The target is the protein component of ribonuclease P from Alphaproteobacteria, part of the enzyme that trims the 5′ leader from precursor tRNA. The site is a mostly helical surface where acidic side chains lie beside hydrophobic ones, with an arginine contributed by a strand. The binder is a nanobody of 122 residues.

Target sequence: MTADTEKTLIEVVRLRVRPQFIFVRGGRAERRKSLVVQARKRKGQRTGEAAAPHAGAGFTATKKIGNAVIRNRAKRRLREAARQLLPRLGQPGWDYVFIARQDTADIGWPGLLDDMESALISLAAD

Starting nanobody: QLQLVESGGGLVQPGGSLRLSCEASGFTVRNHRMGWYRQAPGKQRELVAFIFLAGVTIYADSVKGRFTISRDNAKNTVYLQMNSLRPEDTAIYYCATSKPGGRFLEESYAYWGKGTPVTVSS

The predicted pose of the binder on its target:
Amino acid sequence: MTADTEKTLIEVVRLRVRPQFIFVRGGRAERRKSLVVQARKRKGQRTGEAAAPHAGAGFTATKKIGNAVIRNRAKRRLREAARQLLPRLGQPGWDYVFIARQDTADIGWPGLLDDMESALISLAAD
Amino acid sequence: QLQLVESGGGLVQPGGSLRLSCEASGFTVRNHRMGWYRQAPGKQRELVAFIFLAGVTIYADSVKGRFTISRDNAKNTVYLQMNSLRPEDTAIYYCATSKPGGRFLEESYAYWGKGTPVTVSS
């Protein structure tokens, strides 16, 4: 049951409001065929205060990728991939925004996972 | 120097089980995406099972529910547990890895093992 979970998983909390998305946009970005991942370390509320240790996750899709059905499917797929990957590969105190691209809704599941994992590894490699 | 050594193949009757092992040296399996592929005579090599860094697994449709990939980081080894074996599973089974940050499919493969043969027949 726990043989493959030797690393402590981090809590993931949804980003819900526009200022959180704007904040993350000012950080780093990694582009892949099926998505873009933006990431930025949160700041504490006071000087010297560490940010809360969870990872934040936000999901967006612009109208350029398709109609509402396509955009909603893409976001659902991004949410599920992030649910599987981010608890292990996310960094405590960081916020992430996963942005759908043209292929996100329809790319094969292994390809979407591969792109997201690759991006998260690159973002952690500072 | 990176090396992958497969073992555990052999001759088995239909319905039987085998566990393949892939011992890695020169790198840690924890930090690499790992997979099992197979090639039957006259066929193209195909993906059987894959395990991502995060521990997510994927399987070919033909083996879902029968095969399980797992990773033992302490032994630096990846396993393929094969249950309910069928004659169609007869093939040479290869362990493979991809570079960190690379693509899973063709561009990502860094190393292949030599393969271990599996024969399923009465």

All structures and binding effects described here are computed, not measured in a laboratory.

At the start, the nanobody's CDR2 loop lies against target residues between Gln84 and Leu89 and between Pro110 and Ile121, while CDR3 reaches target Asp114, Asp115 and Ser118. Each candidate is built on, and compared with, the best design so far, called the baseline.

Ala54Tyr + Ile58Tyr + Gly102Ser is predicted to weaken binding greatly. In CDR2, Ala54 nestles against target Leu85, Arg88 and Leu89, and Ile58 rests on target Pro110. Gly102 in CDR3 only grazes the target. The candidate cannot be placed with confidence. Crowding by the bulky tyrosines is a plausible cause, though this result cannot separate the three substitutions.

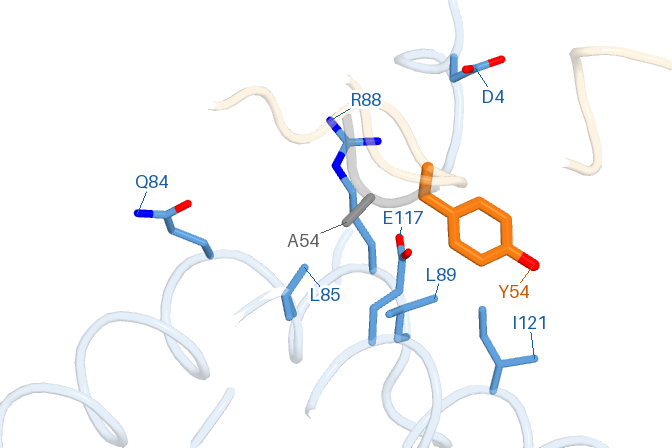
Ala54Tyr, with the old side chain gray, the new one orange and target residues blue, including Leu85, Arg88, Leu89 and Glu117. Throughout, dashed lines are the polar contacts of just the one model drawn; the text goes by what most predictions agree on, which may be fewer bonds.

Introduce Arg33Pro and what you get is an improvement in predicted binding. This CDR1 arginine forms salt bridges with target Asp114 and Glu117, whereas proline makes no lasting contact. Binder Arg103 gains packing against target Ser118, while binder Ala54 loses target Leu85 and binder Gly101 loses its hydrogen bond to Ser118. The contacts do not readily explain the gain, although proline may favor a useful backbone shape. This candidate becomes the baseline.

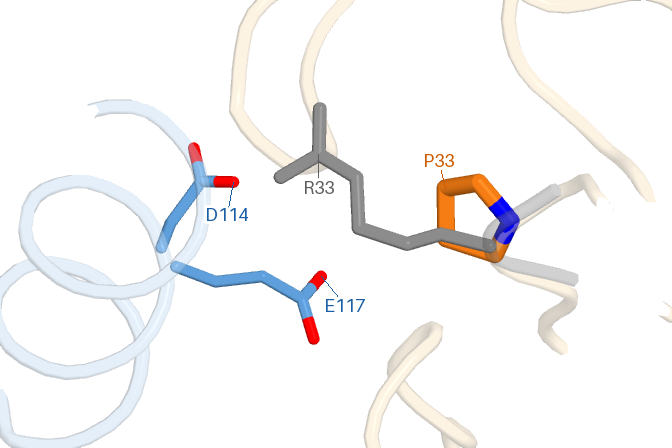
Arg33Pro with target Asp114 and Glu117.

It would seem that Gly102Arg + Arg103Tyr + Ala110Leu, all in CDR3, leaves predicted affinity lower. Arg103 pairs with target Asp114 and Asp115; tyrosine still lies against both but has no charge to offer them. The new Arg102 only brushes the target, Leu110 stays off it, and the pose shifts. The unreplaced salt bridges probably contribute to the loss.

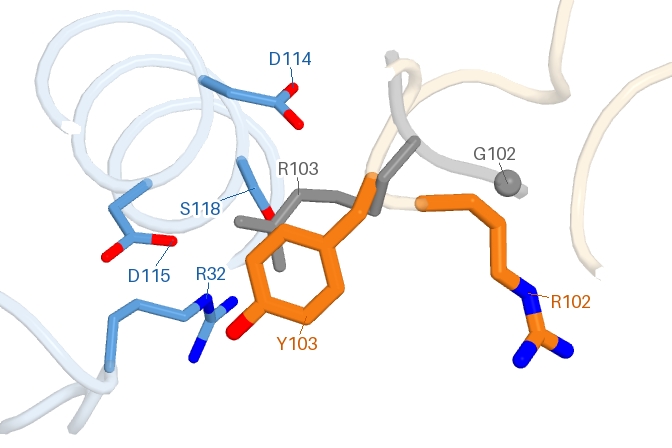
Arg103Tyr and Gly102Arg with target Arg32, Asp114, Asp115 and Ser118.

Arg30Ser + Pro100Arg + Phe104Ser probably impairs binding, according to the prediction. In CDR1, Ser30 gives up a salt bridge to target Glu6. In CDR3, Arg100 finds no partner, while Ser104 gains hydrogen bonds to target Asp114. These apparently do not make up for the lost bridge and for binder Arg103 no longer packing against target Asp114 and Ser118.

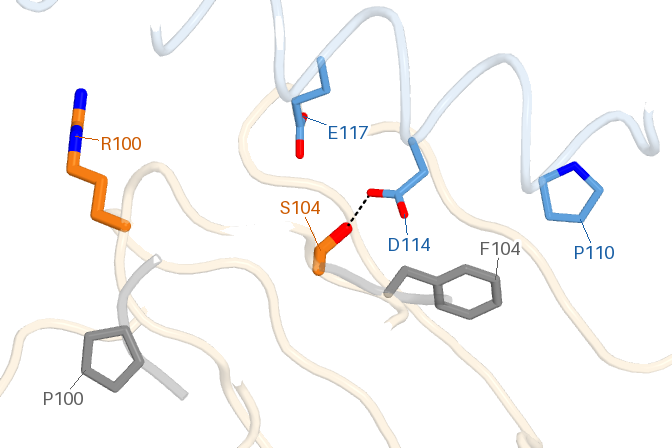
Phe104Ser and Pro100Arg with target Pro110, Asp114 and Glu117.

The computed binding call for Gly102Arg alone is a loss. The new arginine skims target Asp114 without forming a salt bridge. Meanwhile binder Leu53 loses its packing against target Glu117, as does binder Arg103 against target Ser118. Extra positive charge near an acidic patch seems to be of little use when the loop does not present it to a partner.

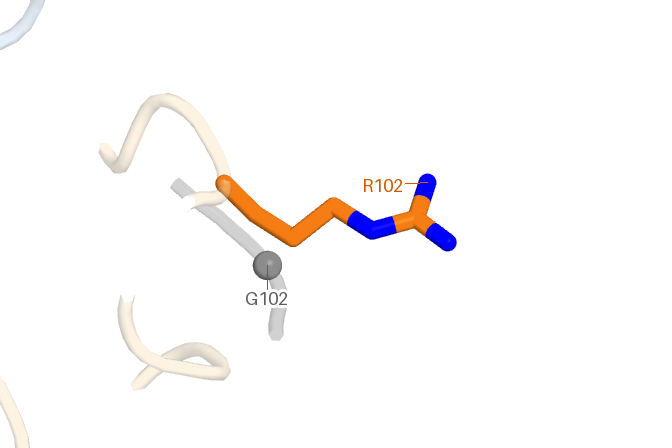
Gly102Arg, with no target residue near enough to draw.

The model says Ala110Leu weakens the interface with the target. This CDR3 position has no stable target contact with either side chain, though binder Arg103 again slips off target Ser118. The effect may be indirect, with the larger side chain altering how the loop sits.

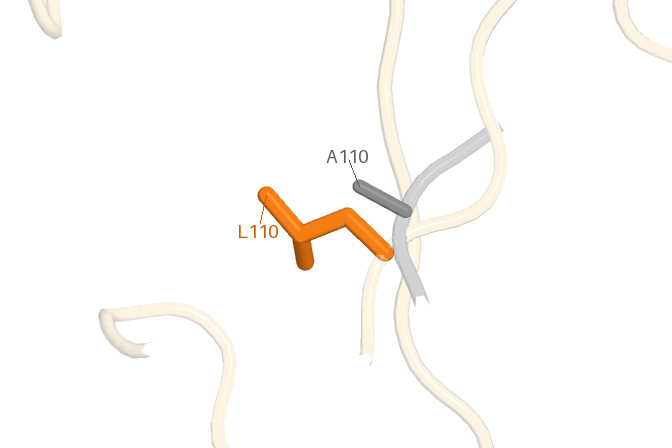
Ala110Leu, with no target residue within drawing range.

Ala54Tyr + Arg103His + Phe104Ile is predicted to weaken binding severely, and no reliable complex emerges. The candidate puts a large ring where Ala54 fits against target Arg88 and Leu89. It also swaps the arginine that pairs with target Asp114 and Asp115 for a shorter, mostly neutral histidine. Either could be damaging, whereas binder Phe104 has little contact to lose.

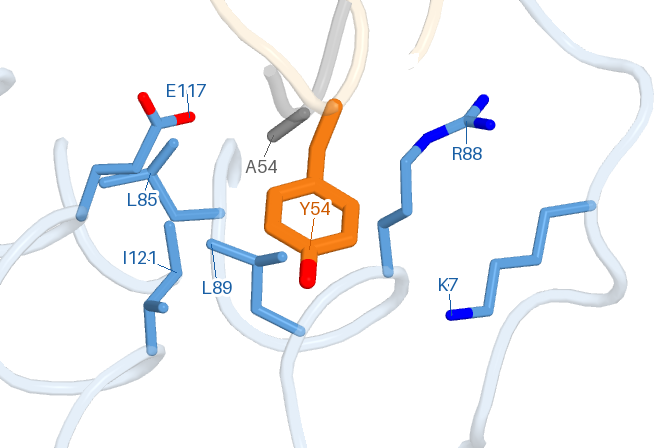
Ala54Tyr laid onto the baseline pose, with target Leu85, Arg88, Leu89 and Glu117.

Introduce Arg103Tyr by itself and what you get is a steep decline in predicted binding. Tyrosine packs against target Asp114 and Asp115 and hydrogen-bonds to both, using its backbone for Asp114, but the salt bridges vanish and the pose moves. Neutral hydrogen bonds appear to be a poor exchange for charge pairing when no other residue takes it over.

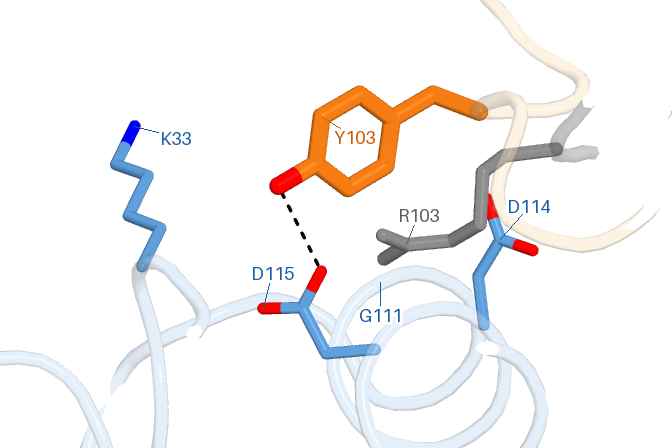
Arg103Tyr with target Lys33, Gly111, Asp114 and Asp115, the old binder laid onto the new pose.

It would seem that His32Tyr + Ser98Asp + Glu106Asp leaves modelled affinity lower. Neither the CDR1 position nor the two CDR3 positions engage the target consistently, before or after. Binder Ala54 even regains its contact with target Leu85, so the contacts leave this loss unexplained.

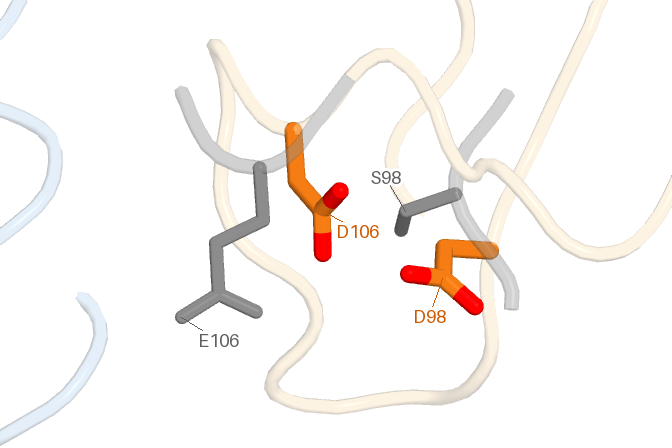
Glu106Asp and Ser98Asp, with no target residue close enough to show.

Thr57Trp + Arg103His + Phe104Lys is expected to impair binding badly. Thr57 in CDR2 only grazes target Met1 and Ala3, and binder Phe104 only grazes target Asp114. The candidate has no dependable pose to inspect. Removing Arg103 from the target's aspartates is the likeliest cause, though the added bulk and charge at the other positions may contribute.

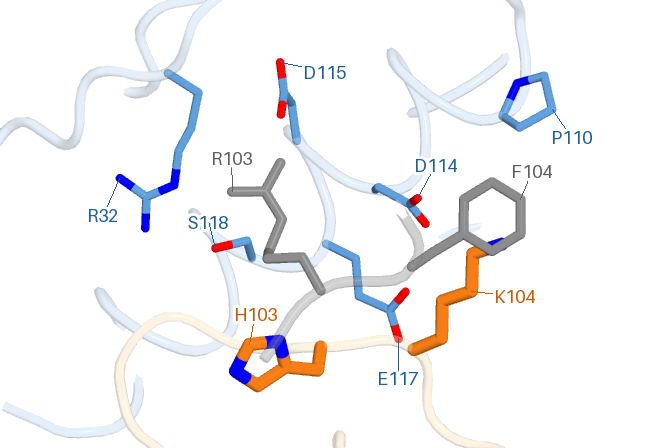
Arg103His and Phe104Lys with target residues including Asp114, Asp115 and Glu117.

The computed call for Phe52Val + Tyr59Val + Arg103Lys is a large loss, with no convincing placement on the target. Phe52 in CDR2 spreads its ring over target Leu113, Asp114 and Glu117, an area valine is probably too small to cover. Binder Tyr59 has no regular target contact. Lysine keeps the charge at 103 but lacks arginine's broad hydrogen-bonding head. The share of each substitution is unknown.

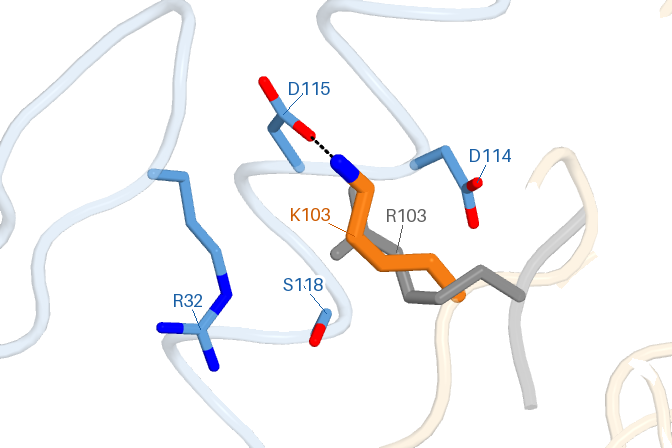
Arg103Lys with target Arg32, Asp114, Asp115 and Ser118.

The model says Arg30Asp greatly weakens the interface, to the point that the pose becomes uncertain. Arg30 in CDR1 forms a salt bridge with target Glu6, and aspartate would turn that attraction into repulsion. This reading fits the milder loss of the earlier candidate with a neutral serine here, although that one carries other substitutions too.

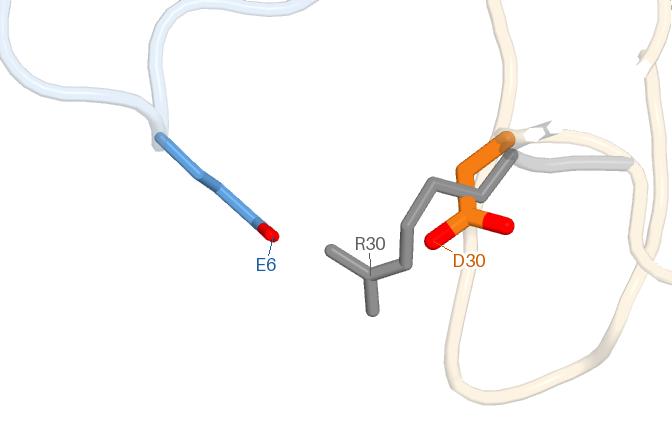
Arg30Asp laid onto the baseline pose, with target Glu6.

Ala54Tyr alone is predicted to weaken binding sharply. Ala54 tucks its methyl group against target Arg88 and Leu89 while its backbone hydrogen-bonds to target Arg88 and Glu117. So close an approach probably leaves no room for tyrosine, and no trustworthy pose is found. This substitution could by itself account for the large losses of both earlier candidates that contain it.

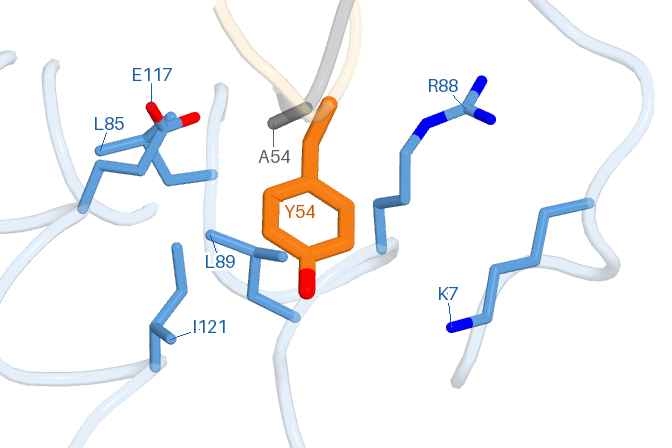
Ala54Tyr laid onto the baseline pose, among target Leu85, Arg88, Leu89, Glu117 and Ile121.

Introduce Arg103Gln and what you get is a decline in computed binding. Glutamine lies against target Asp114 and hydrogen-bonds to target Asp115, but it cannot form salt bridges, and the pose shifts. The loss is smaller than with tyrosine alone, yet it again suggests that these aspartates prefer a charged partner to a merely polar one.

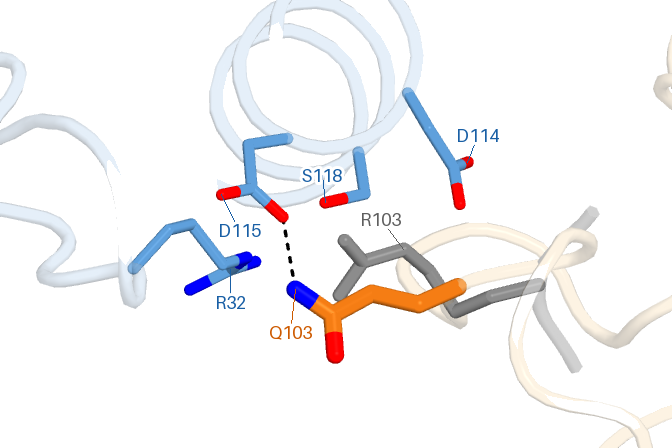
Arg103Gln with target Arg32, Asp114, Asp115 and Ser118.

It would seem that Pro100Ala + Gly102Arg + Arg103Tyr leaves predicted affinity higher. Arg102 now takes over the salt bridges to target Asp114 and Asp115 and hydrogen-bonds to target Ser118, despite the like charge of target Arg32 nearby. Tyr103 settles against target Pro110 and Asp114, with a backbone hydrogen bond to the latter.

Gly102Arg and Arg103Tyr each lose alone, and they also lose together alongside Ala110Leu. Ala100 has no persistent target contact, so removing the rigid proline may let CDR3 bring both side chains into place. That remains an inference, since Pro100Ala is not tested alone. All three substitutions pass into the baseline.

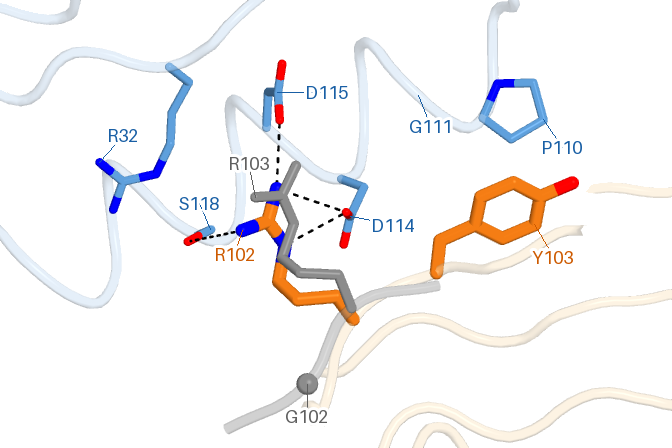
Arg103Tyr and Gly102Arg with target Arg32, Pro110, Asp114, Asp115 and Ser118, the old binder laid onto the new pose.

Phe52Lys + Arg102His + Tyr103His probably impairs binding heavily, as the model can no longer settle on a pose. Lysine replaces an aromatic ring that covers target Pro110, Leu113, Asp114 and Glu117. The histidines replace both the arginine holding the target's aspartates and the tyrosine beside it. Packing and charge pairing are likely disrupted together.

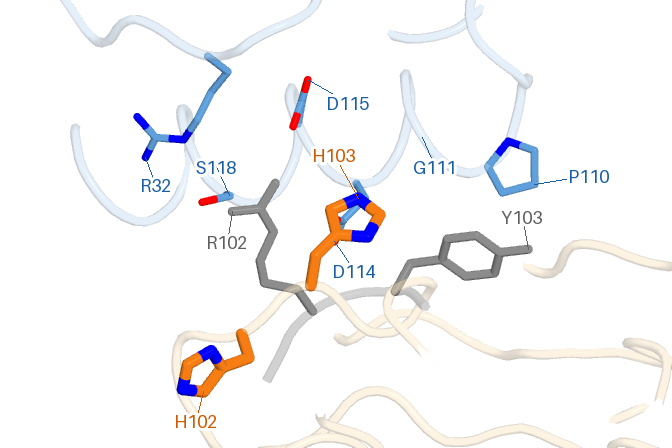
Arg102His and Tyr103His laid onto the baseline pose, with target Pro110, Asp114, Asp115 and Ser118.

The computed binding call for Phe104Ser + Glu106Asp + Ser108Glu is a gain. None of these CDR3 positions holds a target contact before or after, so the contacts offer no explanation. Replacing an unengaged hydrophobic ring or changing the loop's preferred shape might help, but no single substitution can be credited. All three are carried forward.

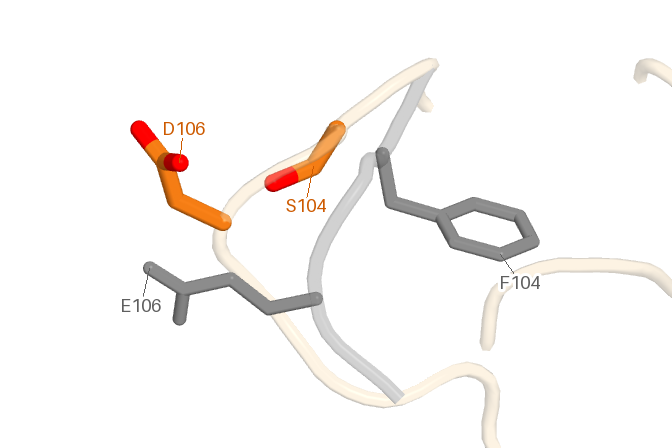
Phe104Ser and Glu106Asp, with no target residue near enough to appear.

The best design overall is Arg33Pro + Pro100Ala + Gly102Arg + Arg103Tyr + Phe104Ser + Glu106Asp + Ser108Glu. It is predicted to bind far better than the starting nanobody, and its interface is modelled with confidence.

Final nanobody: QLQLVESGGGLVQPGGSLRLSCEASGFTVRNHPMGWYRQAPGKQRELVAFIFLAGVTIYADSVKGRFTISRDNAKNTVYLQMNSLRPEDTAIYYCATSKAGRYSLDEEYAYWGKGTPVTVSS

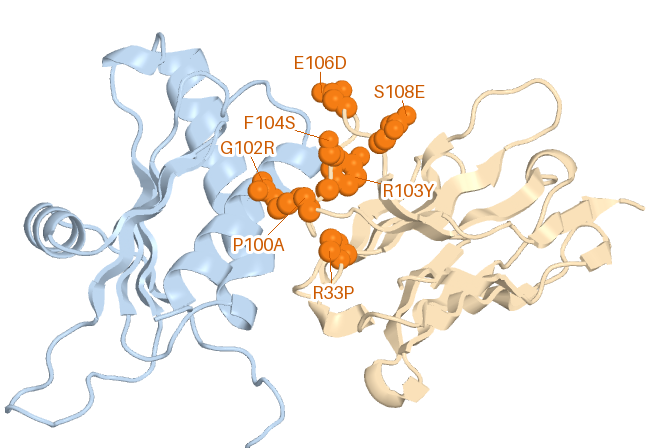
The whole final complex, with the target pale blue, the binder pale orange and side chains that differ from the start as orange spheres.

The predictions favor a closely fitting, hydrophobic CDR2. Aromatic Phe52 covers target Pro110, Leu113, Asp114 and Glu117. Among the binder's aliphatic residues, Leu53 meets target Glu117 and Ile121, Val56 meets target Gln84 and Leu85, and Ile58 meets target Pro110. A small residue at binder position 54 appears to let the backbone reach target Arg88 and Glu117.

In CDR3, they favor an arginine placed to pair with target Asp114 and Asp115. Position 103 can supply it, but the better arrangement has arginine at 102, tyrosine at 103 and alanine at 100. Away from direct contact, they also favor proline at binder position 33 and the polar set of Ser104, Asp106 and Glu108. The binder changes they disfavor are a bulky ring at 54, a negative charge at 30, leucine at 110 and, less certainly, loss of the ring at 52. Every candidate that leaves the target's two aspartates without an arginine partner is predicted to bind worse.